Researcher: The target is a bacterial SnoaL-like domain-containing protein.

Its sequence is: MSAHPGLTAWHAYMADGGDPQRLRSLLADDAVFHSPVVHTPQEGGDKVFAYLHAASHVLGGEHFRYLREIVDGDQACLEFQTELDGIQINGVDIIRWNDAGKIEDFKVMVRPLKAINKVWEKMAAMLAAQAG

The starting minibinder, 69 residues long, is: ESKGLTDPELMLKVSIETRREAIAYARKVVENIDKFPSEDAKQAGIQFAQARMMMALVFYRIYNFEANQ

Folding the sequences together gives this model.
Amino acid sequence: MSAHPGLTAWHAYMADGGDPQRLRSLLADDAVFHSPVVHTPQEGGDKVFAYLHAASHVLGGEHFRYLREIVDGDQACLEFQTELDGIQINGVDIIRWNDAGKIEDFKVMVRPLKAINKVWEKMAAMLAAQAG
Amino acid sequence: ESKGLTDPELMLKVSIETRREAIAYARKVVENIDKFPSEDAKQAGIQFAQARMMMALVFYRIYNFEANQ
């Protein structure tokens, strides 16, 4: 069976190193993002763009890879693995596309607890590095 | 809509929105500090307020970095 066109576009974006100009065009204007650390869902394609673009700064790089991919209709669950400072990070991107093939819902879950803490630490370190 | 904004301008727009929302959420946590059902729930509320502000600052940092490219 042919892959969902939205999933194909997502894989192309990820393979191209996360080009931010490409990212916003993948997102519905009414998309919603569910962060592994911020409780409240973030509504709007602009907010989804900001969260995913920031995630590319933290999680992007040579270690990131998708593992299991389970696809059903207009939804997918994409298990990922990466590493930050020797800490293994395992998680899942759960994505739903609308009829136009744009992302309308994007949820990230991460395990284990140490991985969540490492991601948080990297975001804080990003703020400190601005002094350089 | 985001059309007409460069990627750094979009990050700035969202950083401003996220900061405003983080402040509003923090005010609600403080206003209801004695209404949490447990100390654990109170600490979670405080952490969520901090996380929202951190995200606003992260977005601004990325904006500032990318706008100077």

Where does it sit?

Modeller: Binder helix 1 lies against target residues including P20, R24, D46 and F49. Helix 2 spans the target's H39 loop and its helical surface around Y51 and M123. All structures and outcomes here are computed predictions, not laboratory measurements.

Researcher: Take that design as the baseline, replaced whenever a mutant outranks it. What does L to F at position 10 of the binder do?

Modeller: It ranks far lower. Leucine rests against the target's R24, D46 and F49, while the mutant cannot be placed reliably. The ring may be too bulky for that space.

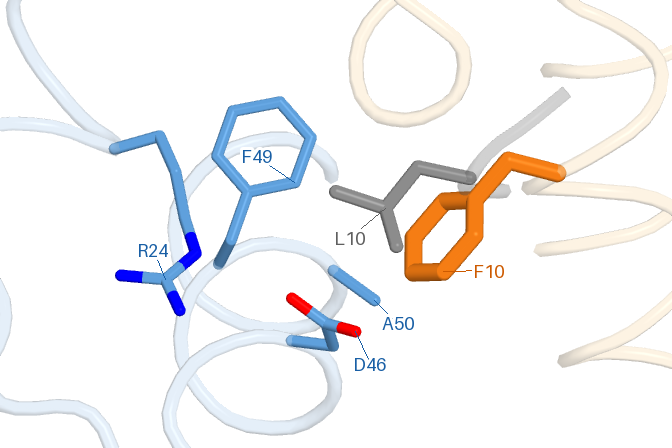
L to F at position 10, with the old side chain gray, the new one orange, and target R24, D46, F49 and A50 blue. Here and below, any dashes link polar atoms that lie close in one sampled model; the text counts only contacts that most of the models share.

Researcher: And V to Y at position 14?

Modeller: That is predicted to be severely damaging. Valine fits against target D46, K47 and A50, and tyrosine yields no dependable complex. The helices probably approach too closely for it.

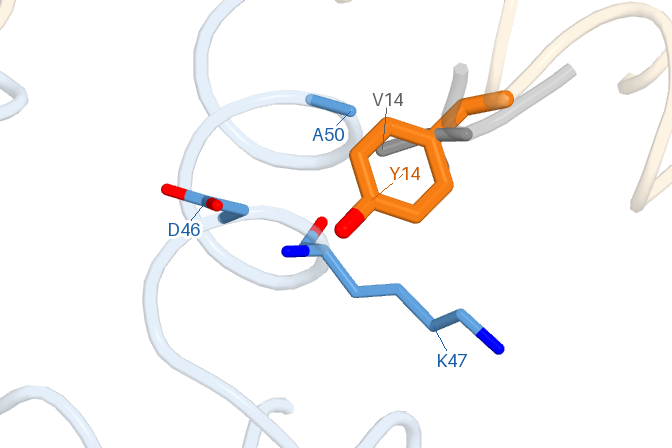
V to Y at position 14, beside target D46, K47 and A50.

Researcher: What about R to T at position 52, in helix 2?

Modeller: It ranks lower. Arginine hydrogen-bonds to target T40. Threonine is plausibly too short to reach, although the mutant's placement is uncertain.

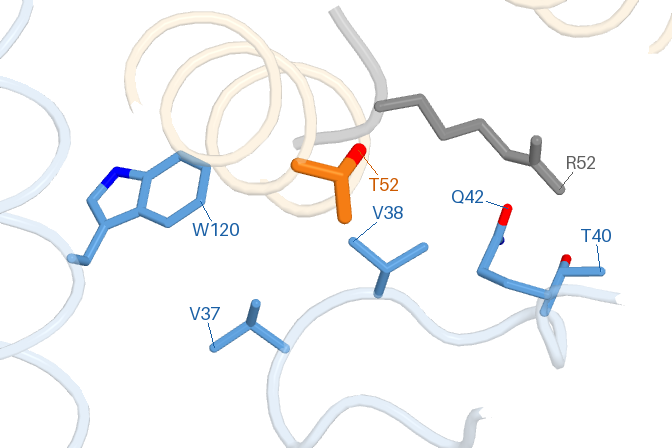
R to T at position 52, overlaid on the baseline pose near target V38, T40 and Q42.

Researcher: Next door, A to I at position 51?

Modeller: The substitution is predicted to be tolerated. Both side chains touch target W120, while binder R61 loses contact with target Q130. The extra bulk brings no advantage, so alanine stays.

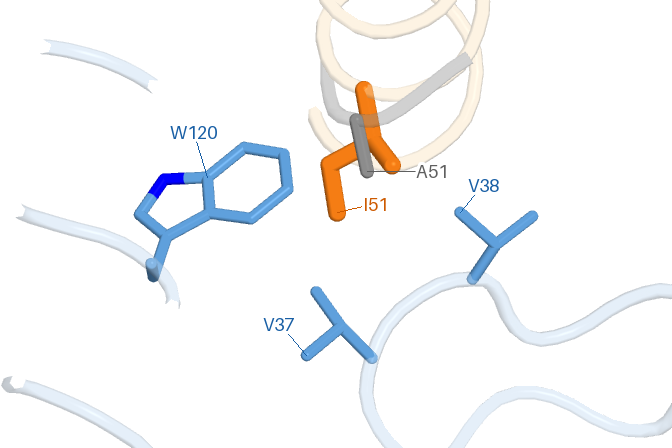
A to I at position 51, with target V37, V38 and W120.

Researcher: How does E to S at position 17 fare?

Modeller: It ranks about level. Neither residue keeps a lasting contact with the target, so this charge seems dispensable.

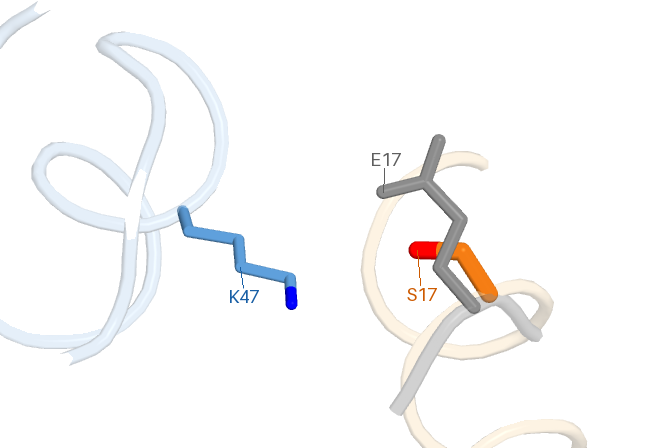
E to S at position 17, near target K47.

Researcher: M to V at position 55?

Modeller: The rank hardly moves. Methionine reaches target Y51 and M123, whereas the shorter valine keeps only Y51, and binder D7 stops packing against target Q21. A smaller hydrophobic residue apparently suffices.

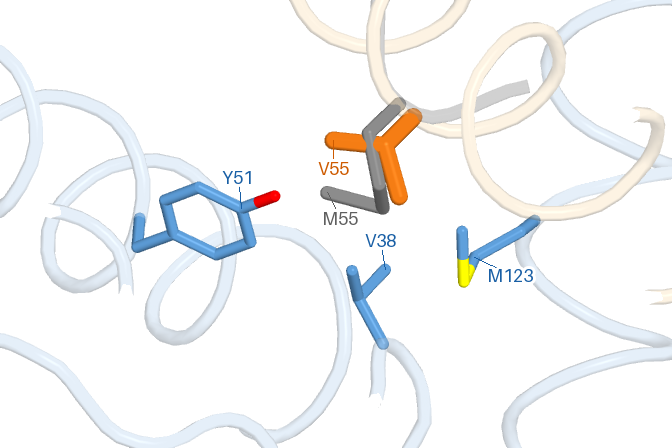
M to V at position 55, among target V38, Y51 and M123.

Researcher: What happens with V to L at position 14?

Modeller: This mutant ranks far lower. Valine's fit against target D46, K47 and A50 gives way to an unreliable placement. Leucine adds just one carbon and shifts the branch outward, so together with tyrosine it suggests a tight size limit.

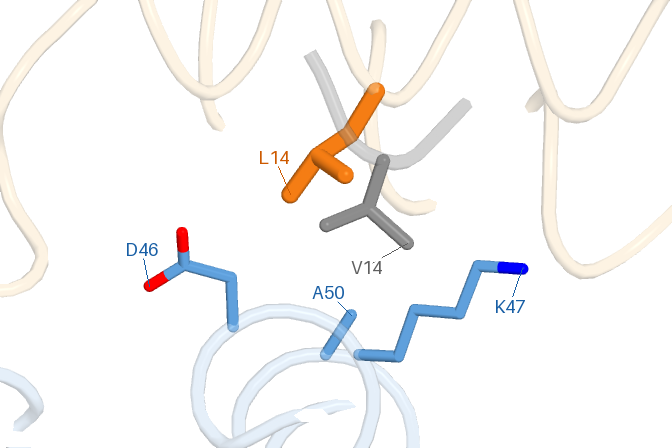
V to L at position 14, facing target D46, K47 and A50.

Researcher: S to N at position 2?

Modeller: It is predicted to be neutral. This loop serine only grazes target R24 and D46, so little seems lost when asparagine makes no persistent contact.

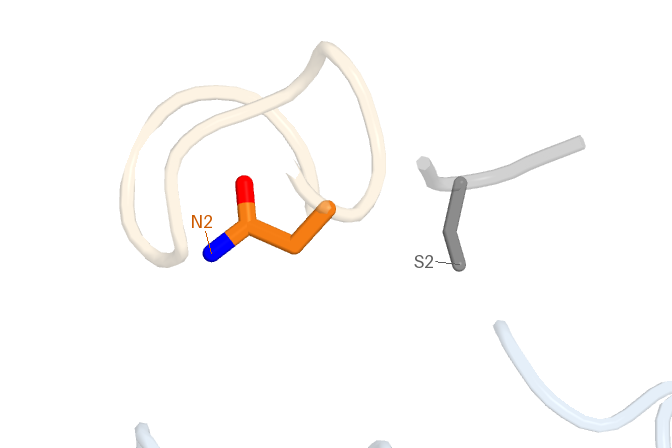
S to N at position 2, with the old binder superimposed on the new pose.

Researcher: And L to I at position 10?

Modeller: It ranks higher and becomes the baseline. Isoleucine meets the same target residues, R24, D46 and F49, while binder D7 loses its packing against target Q21. Those contacts do not explain the gain, though branching nearer the backbone might suit the surface better.

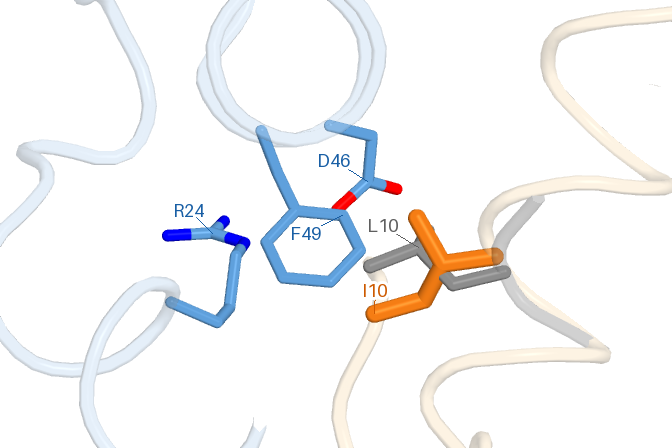
L to I at position 10, against target R24, D46 and F49.

Researcher: What about P to E at position 37?

Modeller: The ranking is essentially unchanged. Neither residue engages the target from this binder loop, and proline's rigidity appears unnecessary there.

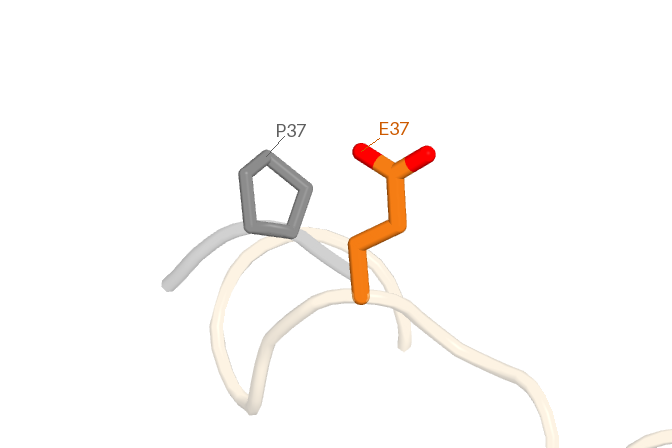
P to E at position 37, with no target residue near enough to draw.

Researcher: D to P at position 7?

Modeller: That is predicted to be advantageous, and it is carried forward. Aspartate touches target P20 and F49 and hydrogen-bonds to the backbone of Q21. Proline gives up the bond and nestles against all three. Its nonpolar ring may suit this patch, and proline is often comfortable at the start of a helix. The gain comes despite binder E1 approaching the similarly charged target D29.

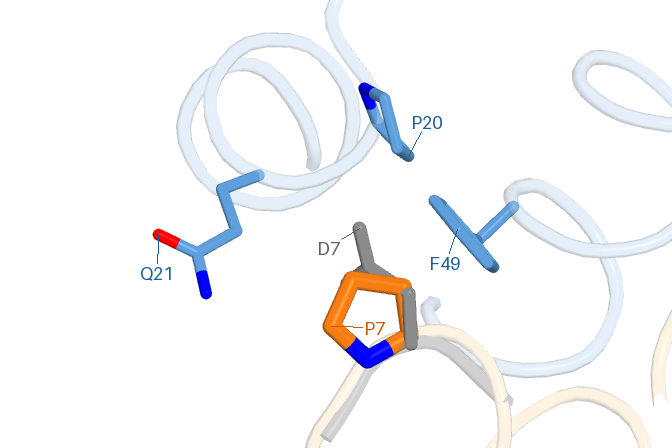
D to P at position 7, beside target P20, Q21 and F49.

Researcher: How about R to E at position 61?

Modeller: It ranks alongside the baseline. Arginine hydrogen-bonds to the target's M126 backbone and leans on Q130, while glutamate merely brushes M126 and L127. Those arginine contacts seem to contribute little.

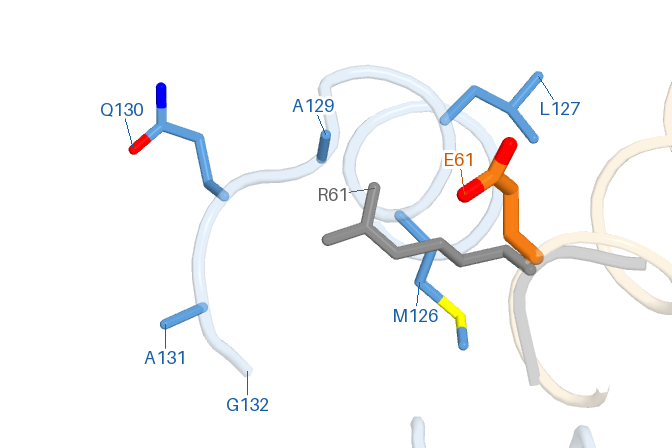
R to E at position 61, near target M126, L127 and Q130.

Researcher: L to R at position 57?

Modeller: Arginine is predicted to be tolerated, without benefit. It keeps leucine's contact with target L127, perhaps through the nonpolar stem of its side chain.

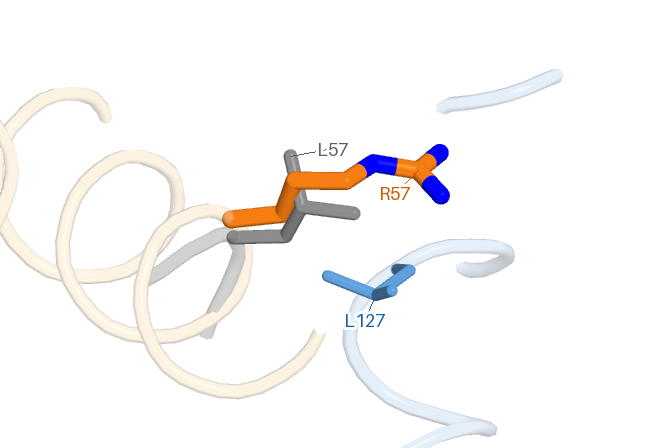
L to R at position 57, next to target L127.

Researcher: What does S to G at position 2 do?

Modeller: It leaves the rank about the same. In the current baseline, serine hydrogen-bonds to target R24 and D46, whereas glycine only skims D46. Bonds from a presumably flexible chain end may be worth little.

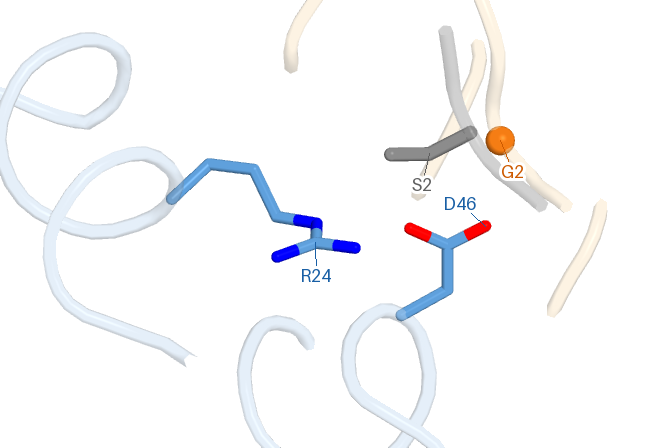
S to G at position 2, with target R24 and D46.

Researcher: And I to K at position 10?

Modeller: The mutant ranks lower, so isoleucine stays. Lysine still touches target R24 and F49 but loses D46, despite their opposite charges. Binder P7 also loses target F49. Elsewhere, binder V58 gains target M126 and binder E1 leaves target D29. A positive charge may sit poorly between the target's arginine and aromatic ring.

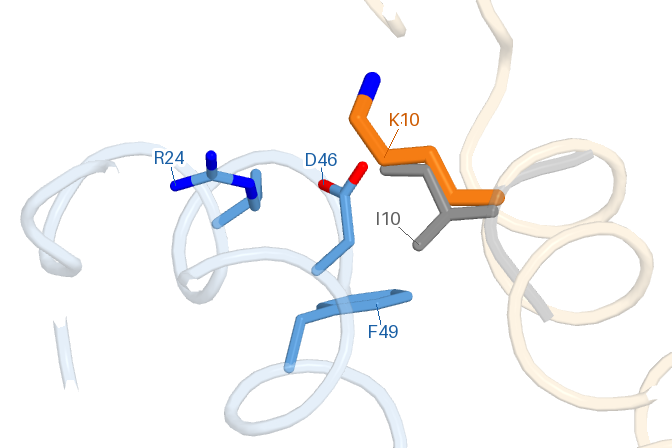
I to K at position 10, among target R24, D46 and F49.

Researcher: F to E at position 48?

Modeller: It ranks far higher and becomes the baseline. Phenylalanine only lies against target H39. Glutamate contacts target V38 and H39, and hydrogen-bonds to the backbone of H39 and T40 and to the T40 side chain. A carboxylate accepts bonds well from backbone amides and hydroxyls, which probably anchors this loop. Binder A51 also gains target V37 and V38, binder R52 gains V38, and binder E1 no longer sits near target D29.

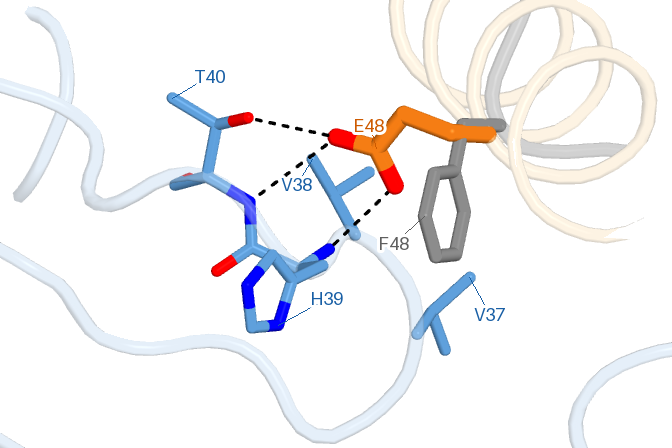
F to E at position 48, beside target V37, V38, H39 and T40.

Researcher: What about N to E at position 64?

Modeller: It is predicted to be neutral and is not kept. Neither residue holds a target contact. Binder R61 gains packing and a backbone hydrogen bond with target L127, to no evident benefit.

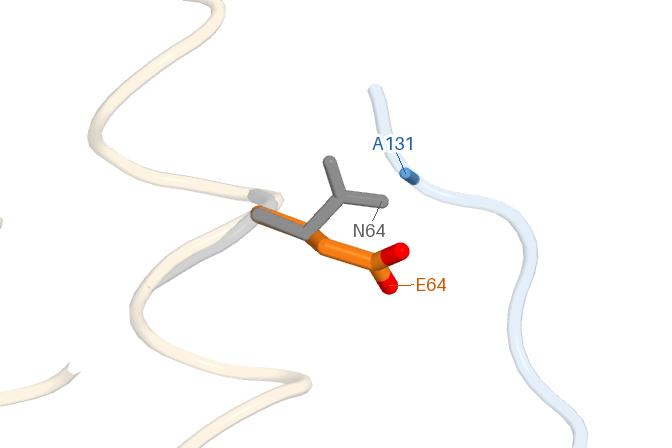
N to E at position 64, near target A131.

Researcher: And E to I at position 48?

Modeller: That is predicted to be highly damaging. Isoleucine loses glutamate's hold on target V38, H39 and T40, and the packing of binder A51 and R52 against that loop's valines goes too. With phenylalanine also ranking far below glutamate, hydrogen bonding looks like the missing ingredient.

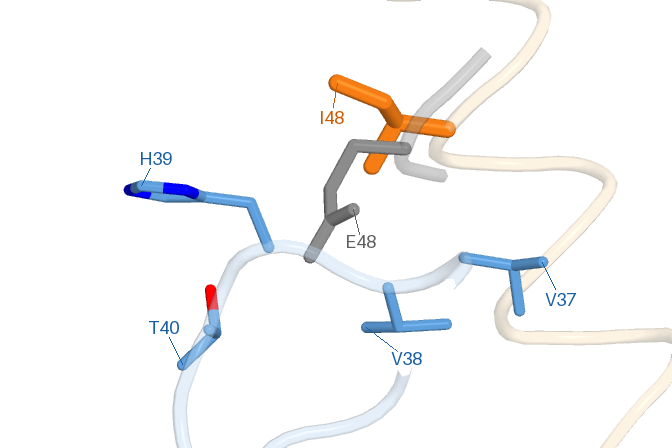
E to I at position 48, beside target V37, V38, H39 and T40.

Researcher: Which design ranks highest overall?

Modeller: The one combining L to I at position 10, D to P at position 7 and F to E at position 48. It ranks far above the start, with a confidently predicted interface.

Its sequence is: ESKGLTPPEIMLKVSIETRREAIAYARKVVENIDKFPSEDAKQAGIQEAQARMMMALVFYRIYNFEANQ

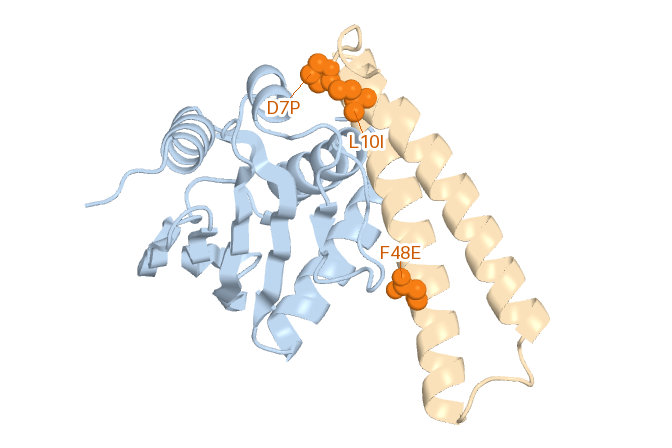
The final complex, with the target pale blue, the binder pale orange, and side chains that differ from the start as orange spheres.

Researcher: So what does this target want from a binder?

Modeller: On helix 1, the predictions favor compact nonpolar residues: proline at 7 against target P20 and F49, isoleucine at 10 against R24, D46 and F49, and valine at 14 against D46, K47 and A50. On helix 2, they favor glutamate at 48 and arginine at 52, hydrogen-bonding to the target loop around T40.

Binder M11, M54, V58, F59 and I62 supply further hydrophobic packing, K13 and E21 form salt bridges with target D46 and K47, and binder E66 bonds to target H53 and H57, though no mutant tests these. Binder positions 2, 17, 37, 51, 55, 57, 61 and 64 tolerate the substitutions tried.

The predictions argue against larger residues at 14, phenylalanine or lysine at 10, threonine at 52, and hydrophobic side chains at 48.